Nanobody against Weissella soli YgiN: a round-by-round look at the changes and the contacts behind them

Target, quinol monooxygenase YgiN from Weissella soli (possibly just one domain of it): MSSIMYLIETTVKEENKAAALELIDRLVESTKKEAGAVDYHWSINGDKINIIEHYADNVATKLHLDGFAVNFGEDFSNLFDVHSCTVYGDPNAEVKEILDGFGAVYMTTVNGFVNSK
Binder, the starting nanobody (VHH): QVQLVESGGGLVQAGGSLRLSCAASESLSSDRWTGWFRQAPGPEREFVATISKSGRITYYRNSVKGRFTISRDNAKNTVYLQMNNMKPEDTAVYYCAAGRRLLFPSEKDFDYWGQGTQVTVSS

Predicted structure:
Amino acid sequence: MSSIMYLIETTVKEENKAAALELIDRLVESTKKEAGAVDYHWSINGDKINIIEHYADNVATKLHLDGFAVNFGEDFSNLFDVHSCTVYGDPNAEVKEILDGFGAVYMTTVNGFVNSK
Amino acid sequence: QVQLVESGGGLVQAGGSLRLSCAASESLSSDRWTGWFRQAPGPEREFVATISKSGRITYYRNSVKGRFTISRDNAKNTVYLQMNNMKPEDTAVYYCAAGRRLLFPSEKDFDYWGQGTQVTVSS
Repeated sequence: MSSIMYLIETTVKEENKAAALELIDRLVESTKKEAGAVDYHWSINGDKINIIEHYADNVATKLHLDGFAVNFGEDFSNLFDVHSCTVYGDPNAEVKEILDGFGAVYMTTVNGFVNSK
Repeated sequence: QVQLVESGGGLVQAGGSLRLSCAASESLSSDRWTGWFRQAPGPEREFVATISKSGRITYYRNSVKGRFTISRDNAKNTVYLQMNNMKPEDTAVYYCAAGRRLLFPSEKDFDYWGQGTQVTVSS
């Protein structure tokens, strides 16, 4: 099974920053409980907030994307401006259909490794 | 310009079933999702269900999950909402909507809207 990783780059307006940080906390706690969520990192530099995500396979990726869309999606879209989504891996058609909604660009693996632990 | 026409609304007793249909005036492009929203008196339209262009991916509001099923027949340019075990809180005007491929089933993500069909669930 192939890991699926992606980087999402966003900006957050200053008036939304406190609410955005609170939403990030809720997202981290929810994602931490998901089977197959390997890494889930939110990072900030000024008004930029980037998310590095790593899921074990297509099932884990879809589980996260489904839960995100229903439980957090409206709040996220109100607080964050998404500028790019770069996907590392080869998601199946079902996962690609969802990620294309972020304007995803898919990068073909040239070389690399993922440790199981 | 795509036009969406809802049908199948009406009065139903609690526990009953209705099936809503949403017919599109022309075939939607392959990057379109179709969904159902509803509006009760007072608050904003709320998401009910959405289905991907392929029909493979569906999302449901938690309160209707297991009771409602969204499906599509692309040969007829029609999307259906089967509503079972209906409750008085399902009473609303139901709107069909279509939009671009979307990550988050939010009202603002849909470009085309129908005129709505009233669904009333009596106790």

Everything here, structures and outcomes alike, is computed; nothing has been measured in an assay. Binder residues are numbered straight along the chain, not by an antibody scheme.

The site is a mostly helical face of the target, with greasy patches (Ala69, Val70, Ile98, Phe102) beside acidic residues (Asp66, Glu94, Glu97). In the starting model, the binder's CDR2 covers the acidic side: Ser52 and Ser54 hydrogen-bond to target Glu97, Ile57 lies against Glu94, Glu97 and Ile98, and Tyr59 hydrogen-bonds to Asp66 while resting on Ala69 and Val70. From CDR3, Leu103 meets target Ile98 and Phe102, and Phe104 meets Gly73. Each round below changes the working design, meaning the best one so far.

The first round is R56V/P105Y, one change in CDR2 and one in CDR3. Seemingly, the variant's predicted affinity for the target is about the same as the working design's, so the start stays in place. Arg56 only grazes Ala93, Glu94 and Glu97, and Val56 does little more. Pro105 hardly meets Ala69, whereas Tyr105 lies on Ala69, Gly73 and Glu74 and its side chain hydrogen-bonds to Ala69's backbone. Those added contacts bring no predicted gain, and the model doesn't show why.

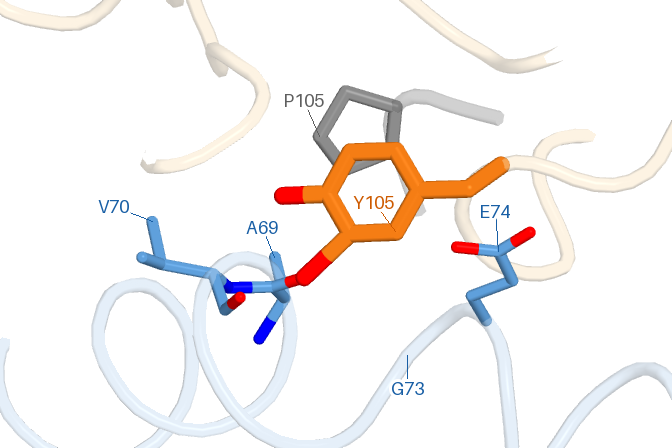
Close-up of P105Y, old side chain gray and new one orange, with target residues Ala69, Val70, Gly73 and Glu74 in blue. The close-ups each come from a single predicted structure, whose polar contacts are dashed; the text goes by what most predictions agree on, which may be fewer bonds.

Next comes S52Q/I57L/K108R. Under this variant, interaction with the target is predicted to be disfavoured, and the working design is kept. Ser52 hydrogen-bonds to Glu97, Ile57 fills space by Glu94, Glu97 and Ile98, and Lys108 just reaches Asn78. The variant's modelled pose is too uncertain to read new contacts from. One possible reason is that glutamine is bulkier than serine beside Glu97, but three changes came together.

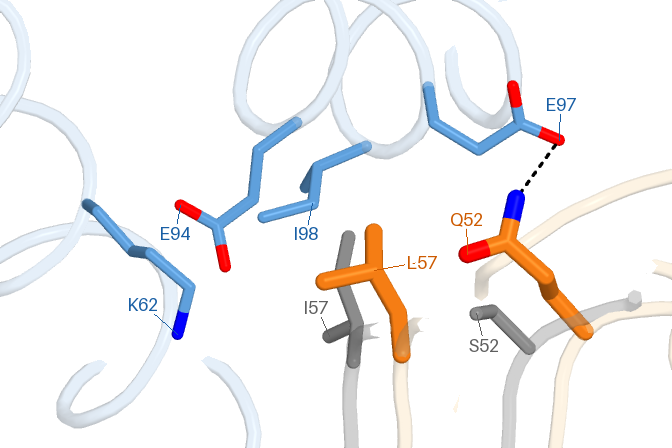
Close-up of I57L and S52Q, with target residues Lys62, Glu94, Glu97 and Ile98.

Consider R101D/L102G/P105Y, all in CDR3. Relative to the working design, the predicted affinity is raised by a large margin, and this becomes the new working design. Arg101 and Leu102 only graze target Gly101; Asp101 makes no steady contact and Gly102 still just touches. Tyr105 now lies against Phe68, Ala69, Gly73, Ser77 and Phe102. The whole pose shifts: the binder's Trp33 reaches Ile98 and Leu103 reaches Phe76 and Ser77, while Phe104 leaves Gly73. The same tyrosine gave no gain in the first round, so the loop changes beside it probably matter, perhaps because glycine gives the loop more freedom.

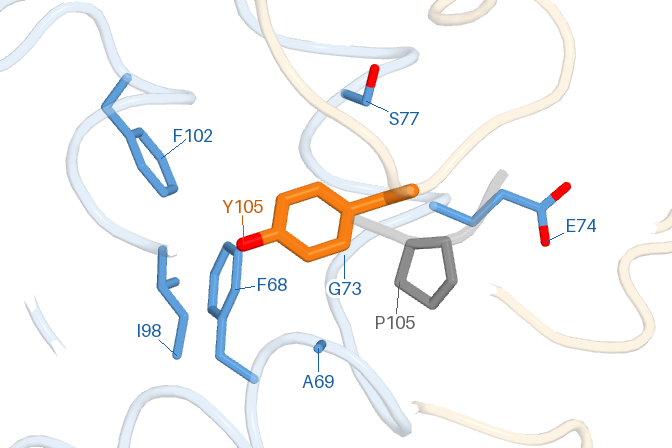
Close-up of P105Y, with target residues Phe68, Ala69, Gly73, Glu74, Ser77, Ile98 and Phe102.

G102S/L103I/F104L rearranges three neighbours in that loop. In the model it produces much looser binding than the working design, so it is dropped. Leu103 rests on Phe76, Ser77 and Phe102 and pairs backbone to backbone with Gly101; Ile103 sits on Ile98 and Phe102 without that hydrogen bond. Leu104 picks up Phe68, Phe76, Ser77 and Phe102, yet Tyr105 loses both phenylalanines and Trp33 loses Ile98. The likely reason is that the loop's greasy residues trade places rather than add up.

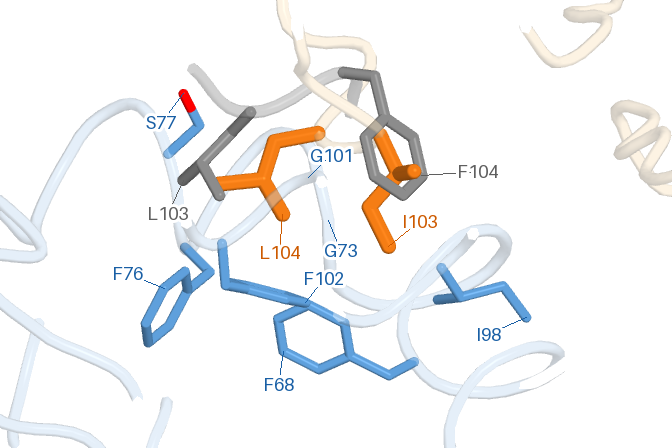
Close-up of L103I and F104L, the old binder laid onto the new pose, with target residues Phe68, Gly73, Phe76, Ser77, Ile98, Gly101 and Phe102.

The L103V/Y105P variant is compared computationally with the working design. Its predicted binding is judged worse, and the working design stands. Tyr105 covers Phe68, Ala69, Gly73, Ser77 and Phe102; Pro105 keeps only Ala69 and Gly73. Val103 touches Ile98, Gly101 and Phe102 but gives up Phe76, Ser77 and the backbone hydrogen bond, and Ser106 loses its hydrogen bond to Asn78. Proline has no aromatic ring to cover the target's phenylalanines, which may be part of the cost.

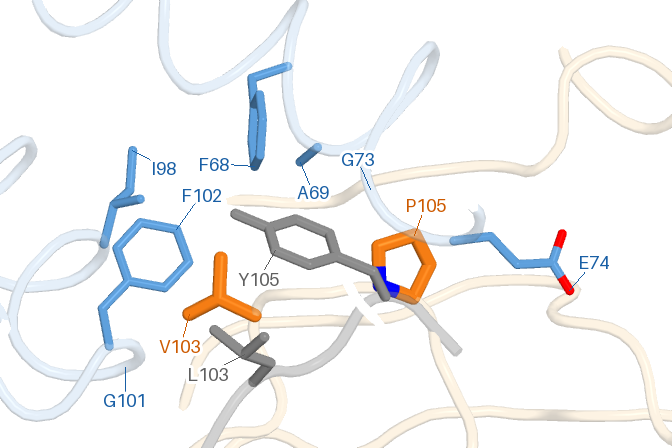
Close-up of Y105P and L103V, with target residues Phe68, Ala69, Gly73, Glu74, Ile98, Gly101 and Phe102.

K53R/R56V returns to CDR2. Seemingly, this variant's predicted affinity is far lower than the working design's, and it isn't carried forward. Lys53 hydrogen-bonds to Glu97 through its backbone; Arg53 only brushes that residue. Val56 settles on Glu94, and Leu103 in CDR3 loses Phe76 and Ser77. Arginine keeps lysine's positive charge, so charge alone can't explain the drop; the lost backbone bond may contribute.

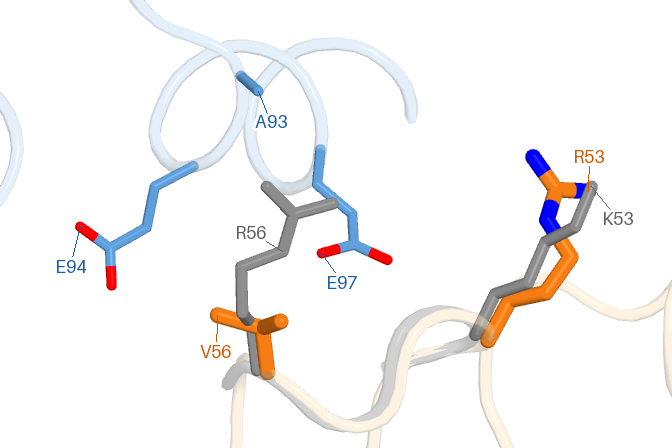
Close-up of R56V and K53R, with target residues Ala93, Glu94 and Glu97.

Now S52N/G102H. Under this variant, interaction with the target is predicted to be strongly disfavoured, and the working design stays. Ser52 hydrogen-bonds to and rests on Glu97, while Gly102 barely meets target Gly101. No trustworthy pose comes back, so the new contacts are unknown. Histidine is far larger than glycine and may crowd the loop, though asparagine could share the blame.

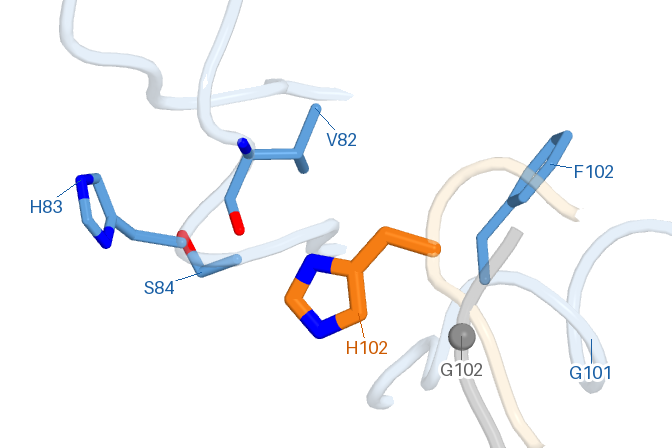
Close-up of G102H, with target residues Val82, His83, Ser84, Gly101 and Phe102.

Consider D31F/T34M, in CDR1. Relative to the working design, the predicted affinity is raised, and the variant becomes the working design. Neither position steadily touches the target before or after. Elsewhere, Arg32 moves onto Asp100 and Phe104 onto Ala69, while Leu103 gives up Phe76, Ser77 and its backbone bond to Gly101. These contacts don't clearly explain the gain; an indirect effect through the binder's own packing is possible.

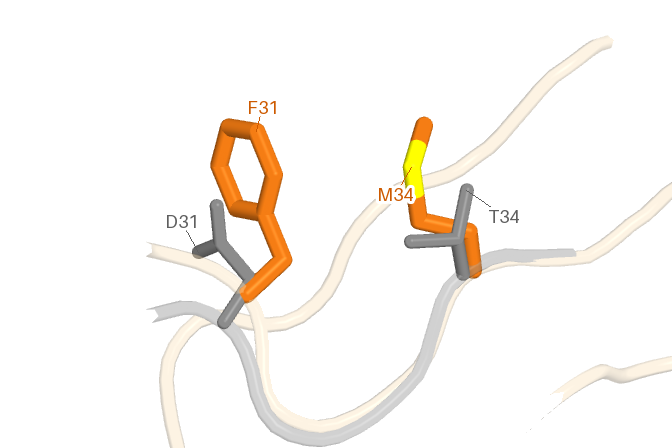
Close-up of D31F and T34M, with no target residue close enough to be drawn.

L103W/Y105D, when compared with the working design, produces much looser binding in the prediction, and it is set aside. Leu103 sits on Phe102, and Tyr105 covers Phe68, Ala69, Gly73, Ser77 and Phe102. The variant's pose is unreliable. Aspartate puts a charge where an aromatic ring met a greasy surface, a plausible reason, although the much bulkier tryptophan changes at the same time.

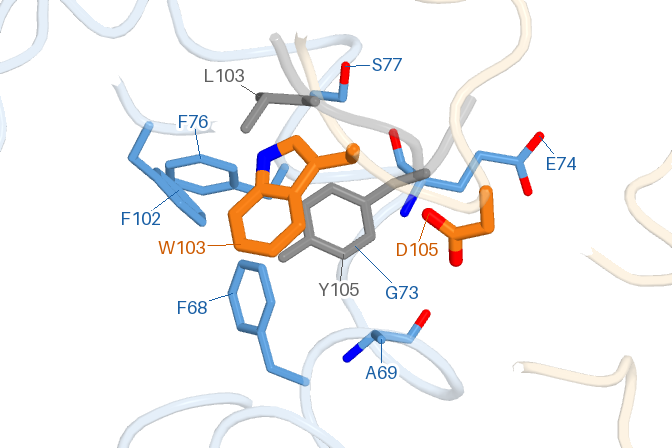
Close-up of Y105D and L103W, the variant laid onto the earlier design's pose, with target residues Phe68, Ala69, Gly73, Glu74, Phe76, Ser77 and Phe102.

The Y59I/G102K/S106Q variant is put up against the working design. Its predicted binding is judged far worse, so nothing changes. Tyr59 hydrogen-bonds to Asp66 and rests on it and Ala69; Ser106 sits on Glu74 and hydrogen-bonds to Asn78; Gly102 just meets Gly101. The new pose can't be relied on. Isoleucine is greasy enough for Ala69 but has no hydroxyl for Asp66, a likely part of the loss.

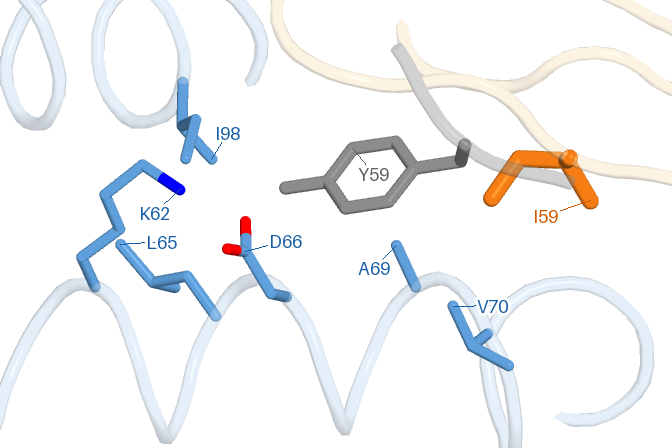
Close-up of Y59I, with target residues Lys62, Leu65, Asp66, Ala69, Val70 and Ile98.

S54Q/Y105F/D109R spans CDR2 and CDR3. Seemingly, its predicted affinity is far lower than the working design's, which remains. Ser54 hydrogen-bonds to Glu97 through both backbone and side chain; Gln54 keeps only the backbone bond. Phe105 holds on to Ala69 alone, and Arg109 loses Asp109's hydrogen bond to Ser77. Hydrogen bonds from Lys53, Ser106 and Lys108 go too. With so much polar contact gone at once, no single change can be blamed.

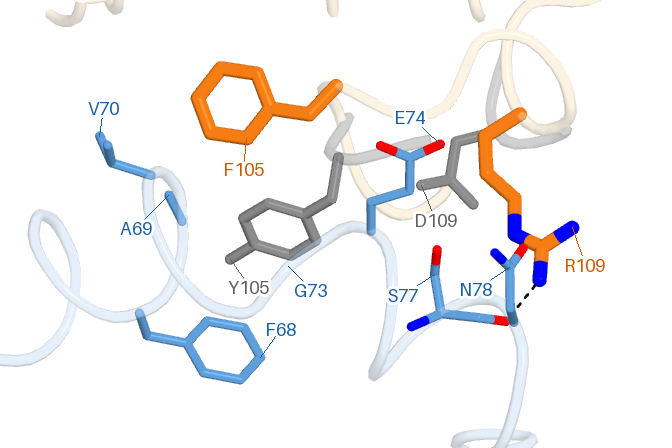
Close-up of Y105F and D109R, with target residues Phe68, Ala69, Val70, Gly73, Glu74, Ser77 and Asn78.

With W33M/K53Y/S54V, interaction with the target is predicted to be strongly disfavoured, and the working design holds. Trp33 rests on Ile98, Lys53 offers a backbone hydrogen bond to Glu97, and Ser54 bonds to Glu97 twice over. The resulting pose is too uncertain to interpret. Valine has no hydroxyl to offer Glu97, which probably hurts, but the other two changes are not separated from it.

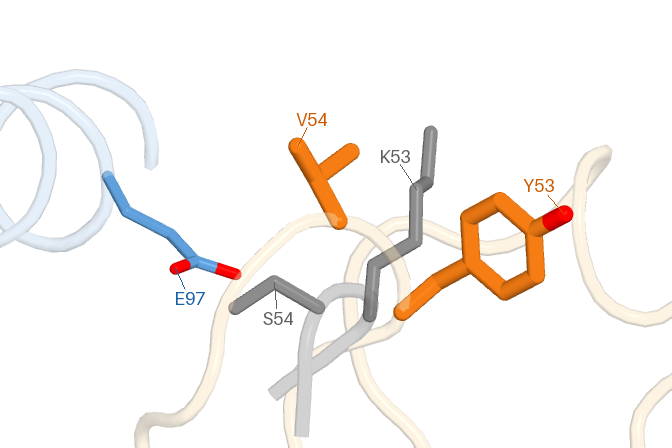
Close-up of S54V and K53Y, with target residue Glu97.

Consider R32T/F110Y. Relative to the working design, this binder's predicted affinity is raised, and it is the new working design. Arg32 rests on Asp100 and Thr32 touches nothing steadily; position 110 has no steady contact either way. Leu103 regains Ser77 and its backbone bond to Gly101, and Ile57 swaps Glu97 for Lys62, while Phe104 loses Ala69 and Tyr105 loses Ser77. The contacts are mixed and leave the gain largely unexplained, but Arg32's touch on Asp100 is evidently dispensable here.

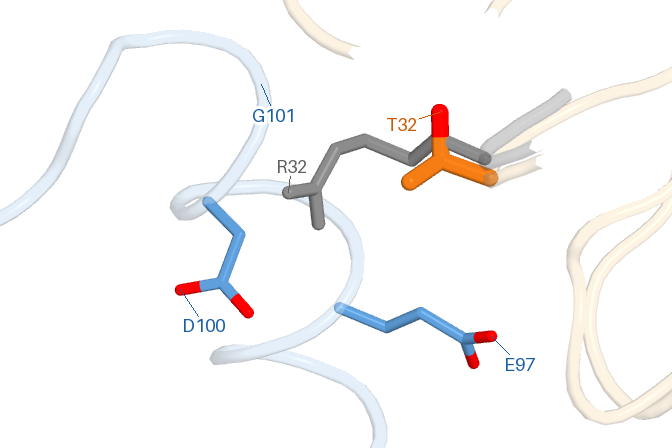
Close-up of R32T, with target residues Glu97, Asp100 and Gly101.

K53R/Y105V, when compared with the working design, is predicted to produce much looser binding, and it goes no further. Arg53 keeps the backbone bond to Glu97 this time. Val105 stays on Ala69 and Gly73 but loses Phe68 and Phe102, and Ser106 loses Asn78. A new salt bridge from Arg56 to Glu97 doesn't make up for it. Valine is simply too small to cover what tyrosine covers, a reasonable partial explanation.

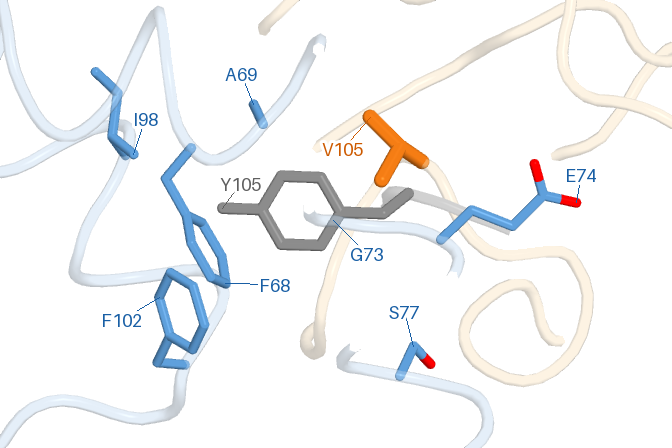
Close-up of Y105V, with target residues Phe68, Ala69, Gly73, Glu74, Ser77, Ile98 and Phe102.

The W33F/I57T/Y105P variant is likewise weighed against the working design. Its predicted binding is judged far worse, and the working design stays. Trp33 now only skims Glu97 and Ile98, Ile57 rests on Lys62, Glu94 and Ile98, and Tyr105 covers Phe68, Ala69, Gly73 and Phe102. The new pose is not dependable. All three replacements are smaller, so lost greasy surface is a fair guess.

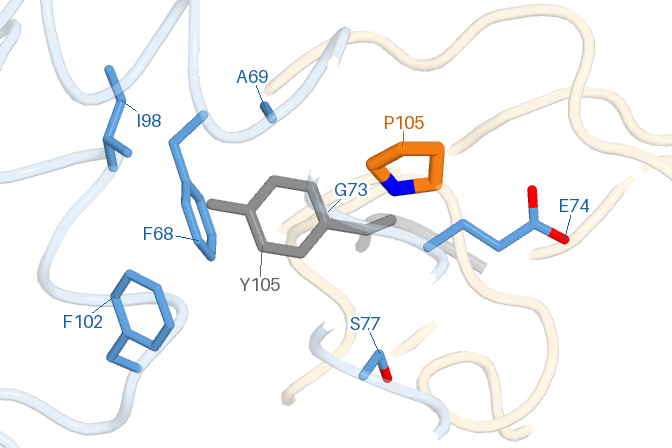
Close-up of Y105P, with target residues Phe68, Ala69, Gly73, Glu74, Ser77, Ile98 and Phe102.

In S52T/G102D, the changes are one hydroxyl residue for another and an acid for glycine. Seemingly, the predicted affinity is far lower than the working design's, which is kept. Thr52 preserves both the hydrogen bond to Glu97 and the contact with it, and Asp102 still grazes Gly101. Lys53 loses its backbone bond and Ile57 loses Lys62, while Arg56 gains a salt bridge to Glu97. These modest shifts don't account for so large a drop.

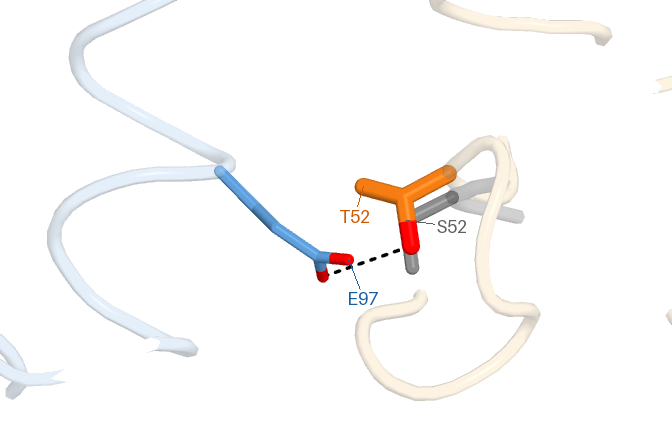
Close-up of S52T, with target residue Glu97.

With S54G/Y59H/L103Y, interaction with the target is predicted to be strongly disfavoured, and the working design is unchanged. Ser54 bonds to Glu97, Tyr59 bonds to Asp66 and covers Ala69, and Leu103 sits on Ser77 and Phe102 with its backbone bonded to Gly101. No pose for the variant is firm enough to read. Glycine removes the side-chain hydroxyl near Glu97, one probable cost among three changes.

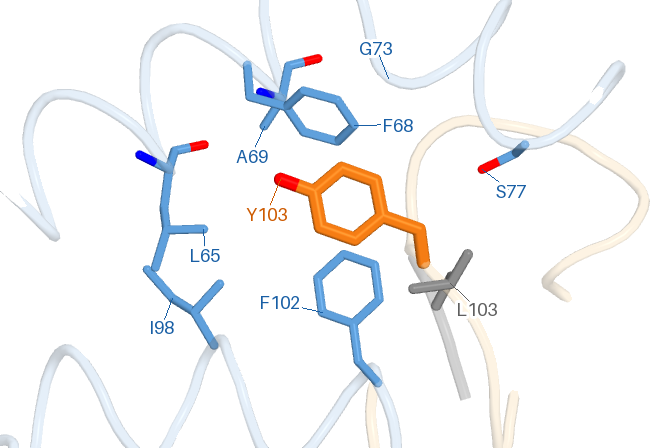
Close-up of L103Y, with target residues Leu65, Phe68, Ala69, Gly73, Ser77, Ile98 and Phe102.

Consider R56I/Y59L. Relative to the working design, the predicted affinity is greatly lowered, so the variant is not adopted. Arg56 merely grazes Ala93 and Glu94, while Tyr59 hydrogen-bonds to Asp66 and lies on Ala69. The variant's contacts can't be modelled with confidence. Leucine, like isoleucine before it, lacks the hydroxyl that meets Asp66, and that is the likelier source of trouble.

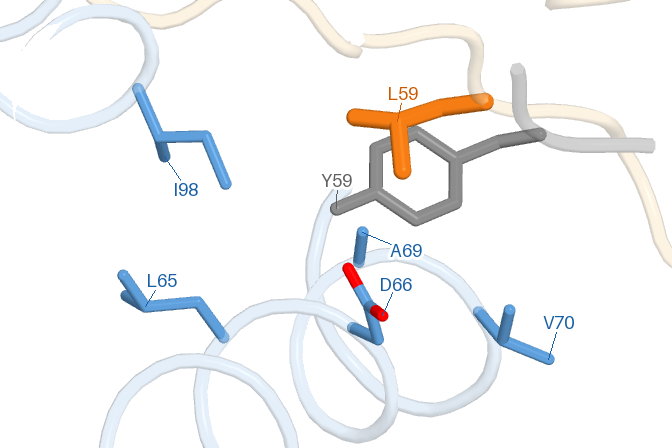
Close-up of Y59L, with target residues Leu65, Asp66, Ala69, Val70 and Ile98.

The best design overall is therefore the one from the R32T/F110Y round. It carries D31F, R32T, T34M, R101D, L102G, P105Y and F110Y, and is predicted to bind far better than the start: QVQLVESGGGLVQAGGSLRLSCAASESLSSFTWMGWFRQAPGPEREFVATISKSGRITYYRNSVKGRFTISRDNAKNTVYLQMNNMKPEDTAVYYCAAGRDGLFYSEKDYDYWGQGTQVTVSS

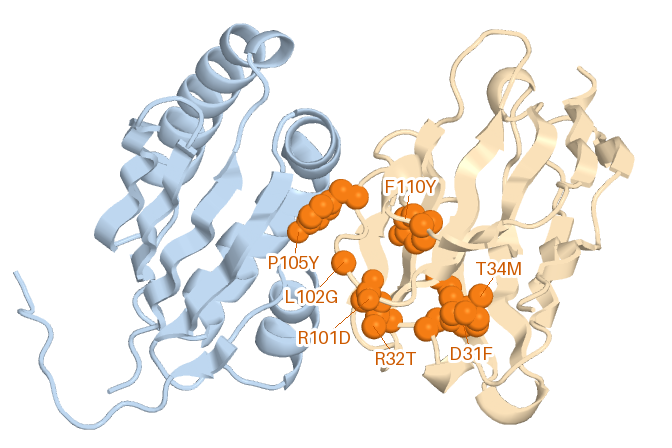
The whole final complex, target pale blue and binder pale orange, with the side chains that differ from the start shown as orange spheres.

So what does this target want? In CDR2, the predictions favor small hydroxyl residues facing Glu97: serine at 52 and 54. Every replacement there fares worse, even threonine at 52, though always in company. Lysine at 53 is best left alone, since its backbone bond to Glu97 is easily lost. Position 57 appears to want isoleucine's greasy bulk, and 59 wants tyrosine, which pairs a ring for Ala69 with a hydroxyl for Asp66. Position 56 looks more tolerant, as valine there costs nothing visible in the first round.

In CDR3, the predictions favor a large aromatic at 105, specifically tyrosine, to cover Phe68, Ala69, Gly73 and Phe102; proline, valine, aspartate and even phenylalanine all come with losses. Tyrosine pays off only alongside Asp101 and Gly102, so the loop around it counts. Keep glycine at 102, leucine at 103, and the polar Ser106 and Asp109 near Ser77 and Asn78. Avoid bulk or charge at 102, and avoid swapping 103 for branched or aromatic residues. Most of these changes were tried in groups, so treat each position's share as likely, not settled. The CDR1 changes and F110Y help in the predictions without touching the target directly, a reminder that positions off the interface can matter too.